The target was a GTP-binding protein from Robiginitomaculum sp., possibly a single domain of it, and the binder was a 113-residue nanobody (VHH).

Target sequence: MSHVQHELVQKFPEKKEQIHNLKMNDSHFARLFDEYHELNRRVHRIESRGTDRSDETMEDIKKQRIILLDELINILEK

Starting nanobody: DVQLVESGGGLVQPGGSLRLSCAASESLSGIPAMAWYRQGPGEQRELVAVISLGGRTNYADSVKGRFTISRDNAKNMVYLLMSNLRPEDTAVYYCNRNRDGPWGQGTQVTVSS

Structure prediction before any mutation:
Amino acid sequence: MSHVQHELVQKFPEKKEQIHNLKMNDSHFARLFDEYHELNRRVHRIESRGTDRSDETMEDIKKQRIILLDELINILEK
Amino acid sequence: DVQLVESGGGLVQPGGSLRLSCAASESLSGIPAMAWYRQGPGEQRELVAVISLGGRTNYADSVKGRFTISRDNAKNMVYLLMSNLRPEDTAVYYCNRNRDGPWGQGTQVTVSS
Repeated sequence: MSHVQHELVQKFPEKKEQIHNLKMNDSHFARLFDEYHELNRRVHRIESRGTDRSDETMEDIKKQRIILLDELINILEK
Repeated sequence: DVQLVESGGGLVQPGGSLRLSCAASESLSGIPAMAWYRQGPGEQRELVAVISLGGRTNYADSVKGRFTISRDNAKNMVYLLMSNLRPEDTAVYYCNRNRDGPWGQGTQVTVSS
């Protein structure tokens, strides 16, 4: 559940077609999308395993994820 | 892959300022986020600041209000302006797109009286 709730389509189900079109046709959006979801997978992996990775590492990844999400939202609301 | 060269480090007194530079071998215009990390003696590498392609920023709490990250996509440069430096800021500083590398040589910042 945790990484699914952070997926862009789950956050904006009404924009599903717009997200798909941008991912296929806008290289800037596609790179943002891919990196955002890579960071989501990293956070999910850390949270699900209870690894010896520090809380600081996860918090660093979350700081990066937030600014990528903010940029994606800005593109979608234009 | 992008090669990154850090520079601008040095020895500085507490309260001093430095500006770090990161030169990229490829265009930064396709890179959604760039970051500065640091690694102090015996410590793990930690995020200092991150900046998106659109200019949005985030900072570690320990440097907020003292450090400013910026990027110049036309020059393929990322900068870290460090102000009011403290001994605990002593570290090797690295720029990177994400945490997994590849990492450059870094630039040493030493804050000592």

The site was mostly helical, drawing on target residues from H28 to R42 and from D60 to N74, together with a loop from S54 to E56. Numbering runs sequentially along each chain and follows no antibody convention. All structures and changes in binding were computed, and none was checked by experiment. Each design was made from, and compared with, the best one so far, called the reference.

## Design 1: R56->L + D100->E

Carrying R56->L in CDR2 and D100->E in CDR3, the binder was predicted to bind worse than the starting nanobody. Neither molecule could be placed reliably on the target, so contacts could not explain the loss.

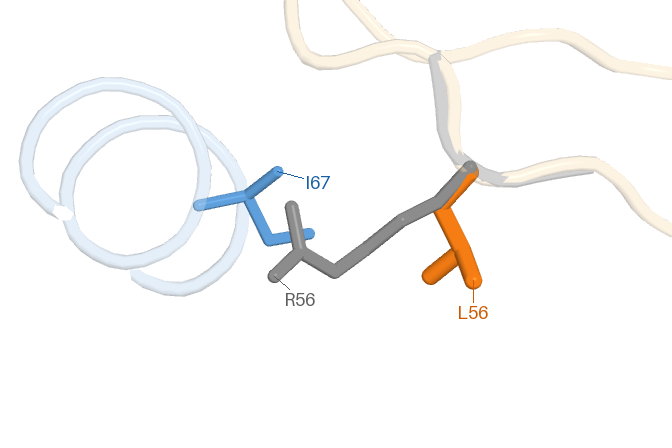
R56->L is shown near target I67, with the old binder overlaid on the new pose, the old side chain gray, the new one orange and target residues blue. Only one of the repeated predictions is pictured each time, with dashes for its possible hydrogen bonds; only those that persist from model to model count as bonds in the text.

## Design 2: R97->L

R97->L was expected to leave the binder holding the target less tightly. It exchanged a positive charge in CDR3 for a hydrophobic group, but the binding mode remained uncertain, as did the cause.

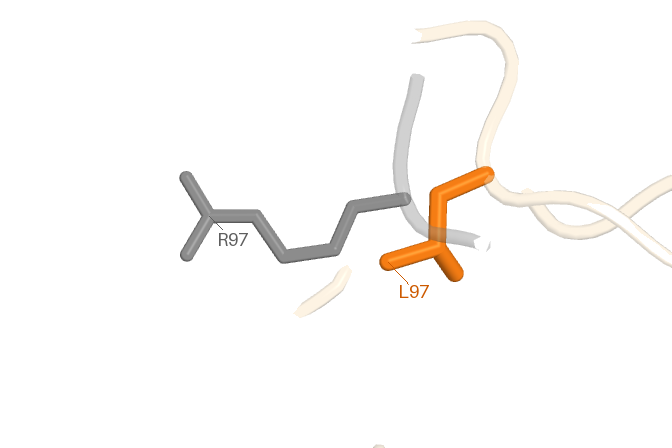
R97->L is shown with no target residue near enough to draw.

## Design 3: R56->I + R99->F + D100->E

The modelled interaction of the R56->I + R99->F + D100->E variant lost strength against the reference. Two arginines became hydrophobic and an acid grew longer, with no dependable structure to show which mattered.

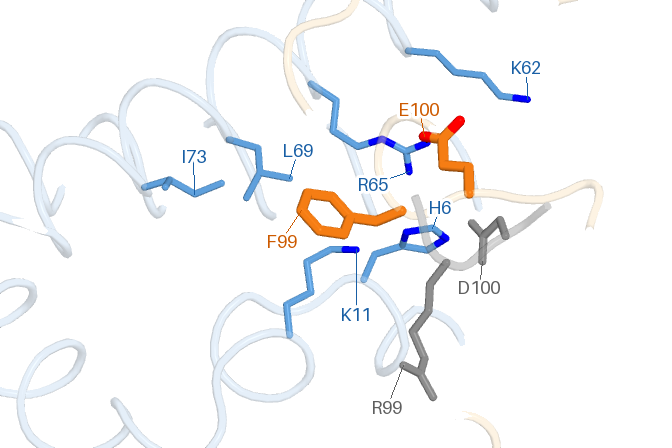
R99->F + D100->E is shown with target K62, R65, L69 and I73, the old binder overlaid on the new pose.

## Design 4: R56->K

In predicted binding, the R56->K variant was impaired. Lysine kept the charge but lacked arginine's broad guanidinium group, suggesting that charge alone was not enough here. No trustworthy pose supported that inference, and the starting nanobody remained the reference.

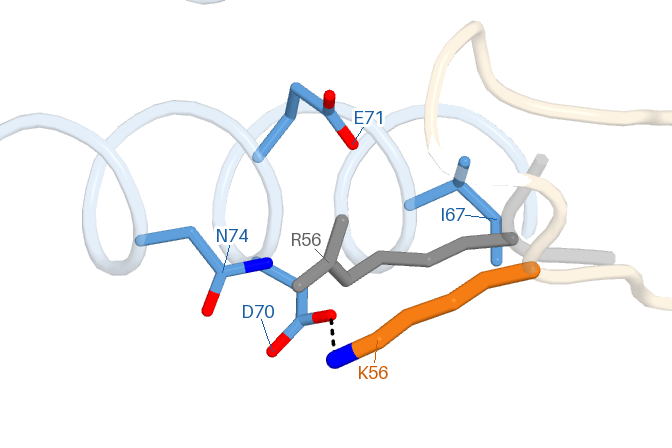
R56->K is shown with target I67, D70, E71 and N74.

## Design 5: L53->D + D100->E

Our calculations indicated that L53->D + D100->E favored complex formation, and a credible pose emerged. In CDR2, D53 formed a hydrogen bond to target H28, which a leucine side chain could not do. In CDR3, E100 made a salt bridge with target R42, although it also lay near the like charge of target E38.

D100->E had already appeared in two weaker designs, which pointed toward L53->D, but neither replacement was tested alone. Both were carried into the new reference.

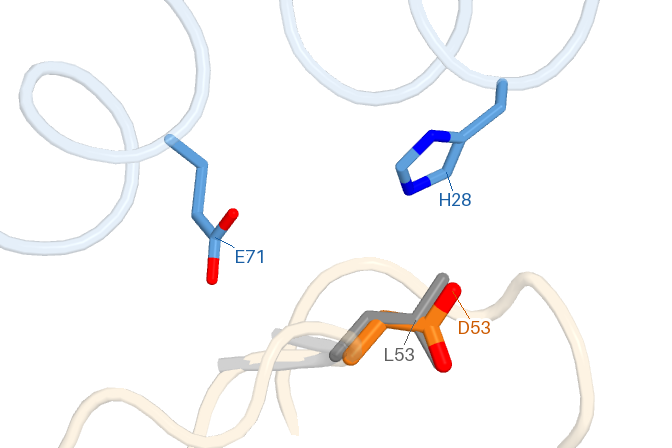
L53->D is shown with target H28 and E71.

## Design 6: P32->R + D53->N

The P32->R + D53->N form was predicted to grip the target far less tightly. In the reference, P32 of CDR1 rested against target R31, L32 and E35, and D53 bonded to target H28. The variant had no reliable placement. A long, positive arginine may have fitted poorly beside target R31, or the neutral amide may have been a poorer partner for the histidine.

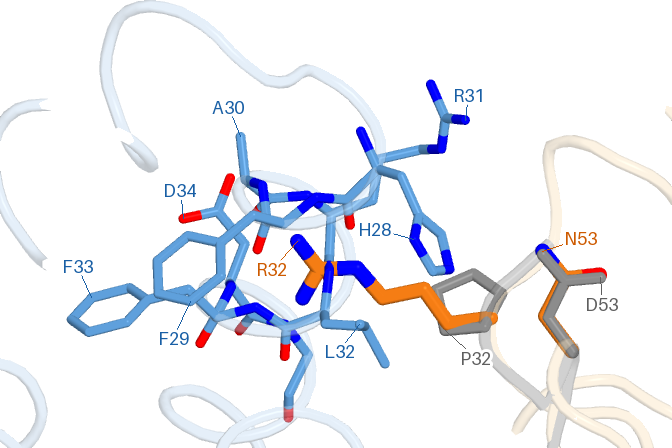
P32->R + D53->N is shown with target H28, R31, L32 and E35, the variant overlaid on the earlier pose.

## Design 7: T57->N

With T57->N in CDR2, the binder was computed to bind far worse than the reference, and its pose became uncertain. T57 had only grazed target I67, too little to explain such a loss. The branched threonine may have supported the local backbone in a way that asparagine did not.

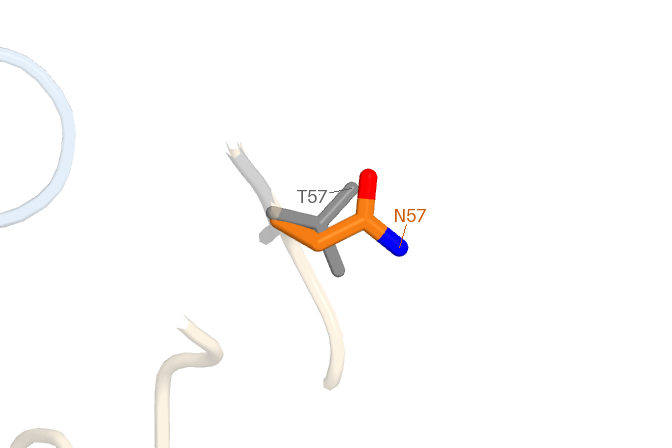
T57->N is shown overlaid on the earlier pose, with no target residue close enough to draw.

## Design 8: A33->L

By prediction, A33->L left the binder holding the target more tightly. The small CDR1 alanine had scarcely reached target L68, whereas leucine packed against target Q64, I67 and L68. The larger side chain probably filled space over this largely hydrophobic patch of helix.

Elsewhere, binder Y59 gained a backbone hydrogen bond to target K63, and binder P32 lost its contact with target L32. This design became the reference, carrying L33, D53 and E100.

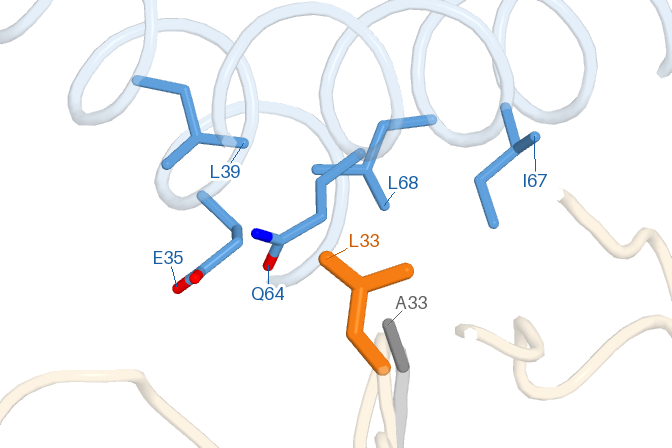
A33->L is shown with target E35, L39, Q64, I67 and L68.

## Design 9: V50->P + G101->D

The modelled interaction of the V50->P + G101->D variant kept about the strength of the reference. Proline in CDR2 covered target Q64 and I67 as valine had, and position 101 in CDR3 made no lasting contact before or after.

Binder Y37 gained a hydrogen bond to target Q64, and binder R56 settled against target I67. However, target K63 lost its hydrogen bond with binder Y59 and its salt bridge with binder D61. These shifts may have cancelled, and the reference stood.

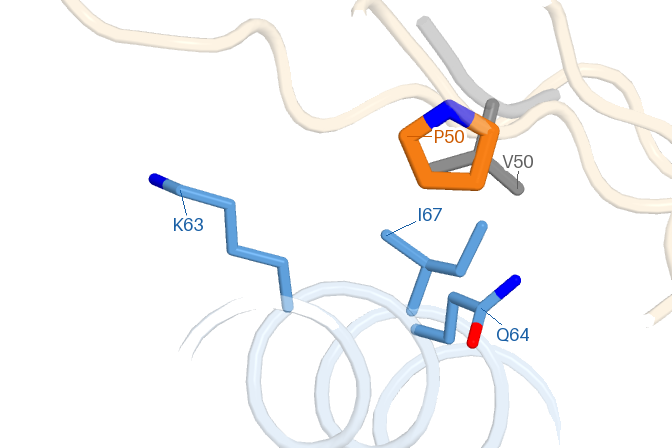
V50->P is shown with target K63, Q64 and I67.

## Design 10: T57->A + E100->R

Computed binding of the T57->A + E100->R variant was impaired. Alanine brushed target I67 as threonine had. Reversing the charge at position 100 moved its salt bridge from target R42 to target E35, while binder R99 gained packing and a salt bridge with target E56. These contacts did not explain the decline. Design 7 made the loss of threonine a suspect, but T57->A was never tested alone.

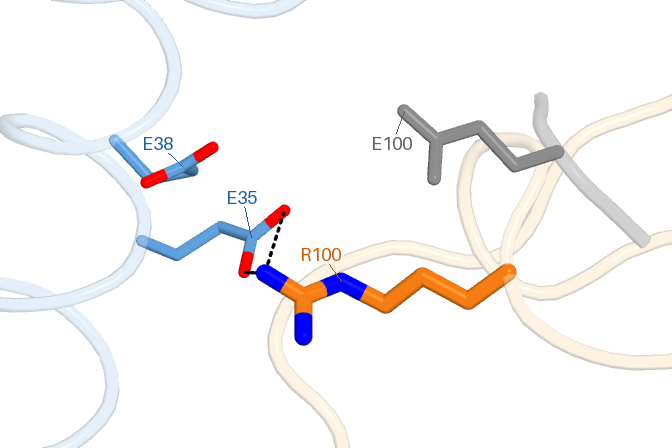
E100->R is shown with target E35 and E38, the old binder overlaid on the new pose.

## Design 11: V50->P + T57->A + E100->R

The calculations indicated that V50->P + T57->A + E100->R was roughly neutral toward complex formation. Positions 50 and 57 kept their contacts, and R100 again paired with target E35. Binder P32 gained packing with target L32, and binder R99 with target D55 and E56. Binder L47 lost contacts with target D60 and K63, and binder Y59 lost its bond to the latter.

Only V50->P separated this design from design 10, so proline appeared helpful in that setting, though not enough to change the reference.

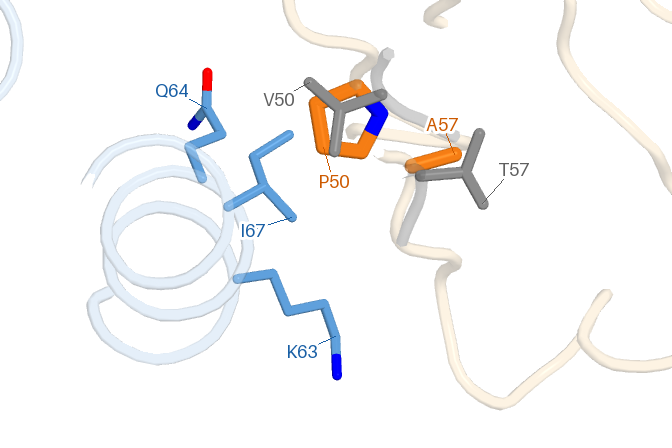
V50->P + T57->A is shown with target K63, Q64 and I67.

## Design 12: S29->G

The S29->G form was expected to grip the target about as tightly as the reference. The CDR1 serine had only skimmed target R31, and glycine made no persistent contact. The side chain evidently contributed little, and the replacement was not kept.

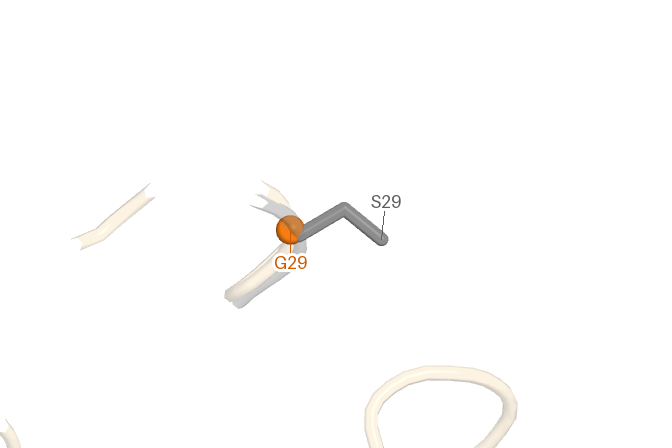
S29->G is shown with no target residue within drawing range.

## Design 13: P32->L + L33->R + N58->M

Carrying P32->L + L33->R + N58->M, the binder was predicted to bind far worse, and no convincing pose remained. In the reference, P32 had lain against target R31 and E35, and L33 against target Q64, I67 and L68. N58 in CDR2 had packed against target K63 and hydrogen-bonded to its backbone.

Arginine brought charge to a largely hydrophobic patch, methionine lacked the hydrogen-bonding amide, and leucine removed proline's rigidity. Any of these could have contributed.

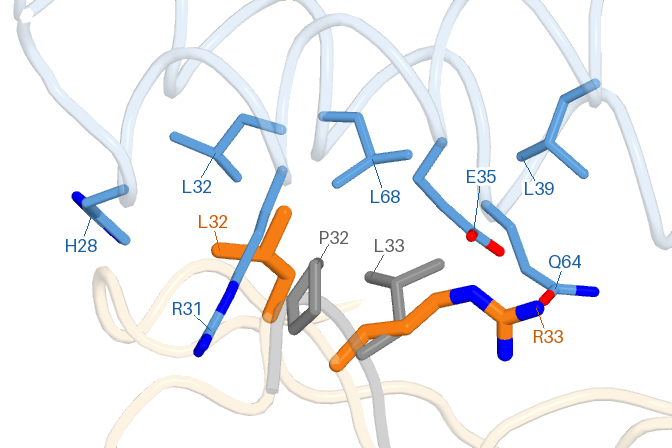
P32->L + L33->R is shown with target R31, L32, E35, Q64 and L68, the variant overlaid on the earlier pose.

## Design 14: S29->G + V50->P + E100->R

In the models, S29->G + V50->P + E100->R left the binder holding the target about as tightly as before. G29 made no stable contact, P50 preserved valine's packing, and R100 bridged to target E35 while lying near the positive target R42. Binder Y37 and R56 gained the contacts seen in design 9, but binder L47, Y59 and D61 lost theirs with target K63. The trade apparently brought no net benefit, and design 8 remained the reference.

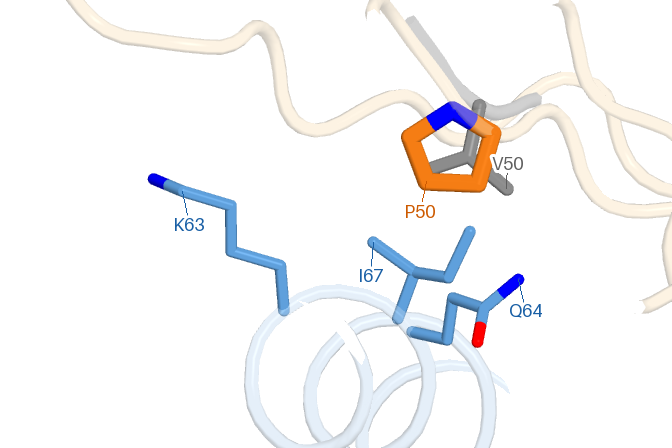
V50->P is shown beside target K63, Q64 and I67.

## Design 15: V50->P + E100->R + G101->D

The predicted interaction of the V50->P + E100->R + G101->D variant gained strength over the reference. P50 lay against target Q64 and I67. R100 traded the salt bridge with target R42 for one with target E35, though R42 stayed close, and D101 found no regular partner. The gains at binder Y37 and R56 recurred, and binder P32 regained target L32. Target K63 lost its packing with binder L47 but, unlike in designs 9 and 14, kept its bonds to binder Y59 and D61.

Only E100->R separated this design from design 9, yet it had brought no net gain in other combinations. Its benefit therefore seemed to depend on context, perhaps on the neighbouring D101 balancing its charge. All three replacements entered the reference.

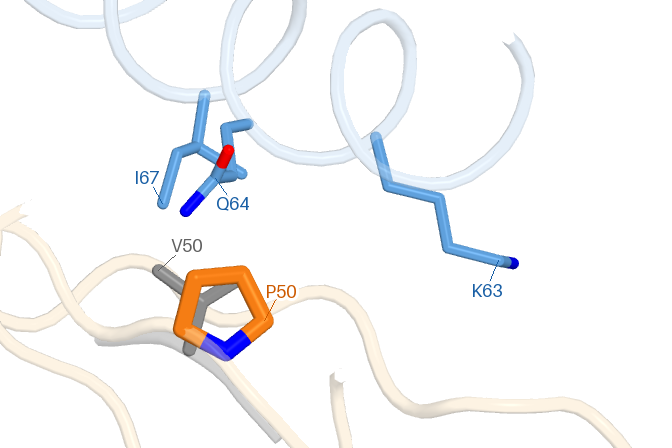
V50->P is shown alongside target K63, Q64 and I67.

## Design 16: R56->N + N98->H + R100->K

In computed binding, the R56->N + N98->H + R100->K variant was severely impaired. R56 had stretched across target I67, D70 and E71 and formed a salt bridge with E71. The shorter, neutral asparagine managed only packing with I67 and a hydrogen bond to E71. In CDR3, N98 had hydrogen-bonded to target E35, E38 and R42, whereas histidine bonded only to E35 and leaned on target L39. K100 did not maintain arginine's bridge to target E35.

Binder R99 also lost its bridge to target D60, and binder Y59 its bond to target K63, although binder D53 gained packing with target H28. The thinner polar network probably explained the loss, but no single replacement could be blamed.

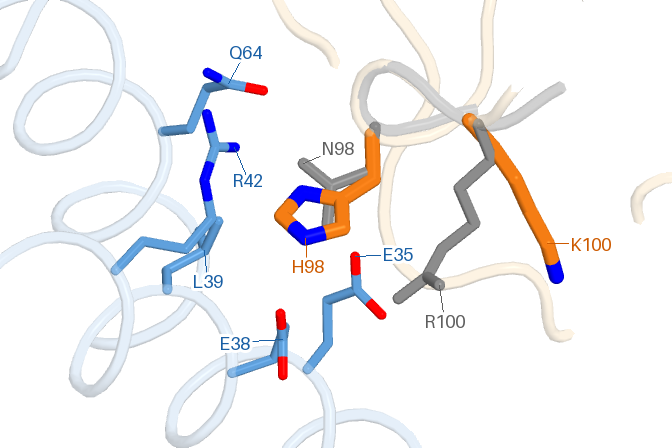
N98->H + R100->K is shown with target E35, E38, L39, R42 and Q64.

## What the target wanted

Design 15 was the best overall, carrying A33->L + V50->P + L53->D + D100->R + G101->D relative to the start. It was predicted to bind far better than the starting nanobody, with moderate confidence in the modelled interface.

Final nanobody: DVQLVESGGGLVQPGGSLRLSCAASESLSGIPLMAWYRQGPGEQRELVAPISDGGRTNYADSVKGRFTISRDNAKNMVYLLMSNLRPEDTAVYYCNRNRRDPWGQGTQVTVSS

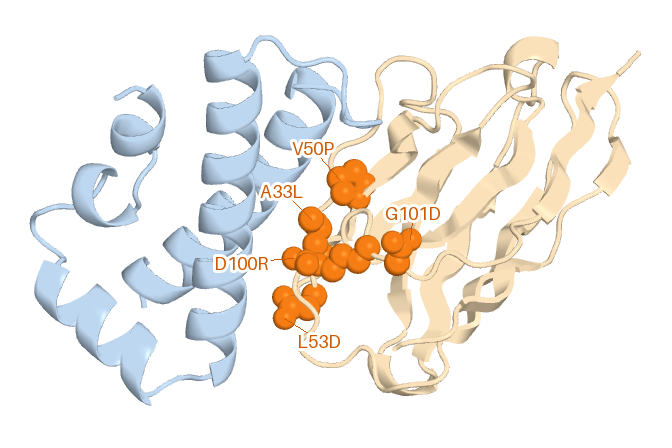
The final complex is shown with the target pale blue, the binder pale orange and the side chains that differ from the start as orange spheres.

The predictions favored nonpolar packing surrounded by polar contacts. Leucine at binder position 33 and proline or valine at 50 covered target Q64 and I67, while proline at 32 met target R31, L32 and E35. Around them, the favored binder offered aspartate at 53 to target H28, arginine at 56 and serine at 52 to target E71, and tyrosine at 37 to target Q64. Its N58, Y59 and D61 held target K63. CDR3 supplied an amide at 98 for target E35, E38 and R42, and arginine at 99 for the acidic target D55, E56 and D60. Arginine at 100, facing target E35, was favored only together with binder P50 and D101.

The predictions argued against asparagine at 57 and, in the starting nanobody, lysine at 56 or leucine at 97. They also disfavored combinations that put arginine at 32 or 33, or that thinned the polar contacts of positions 56, 98 and 100.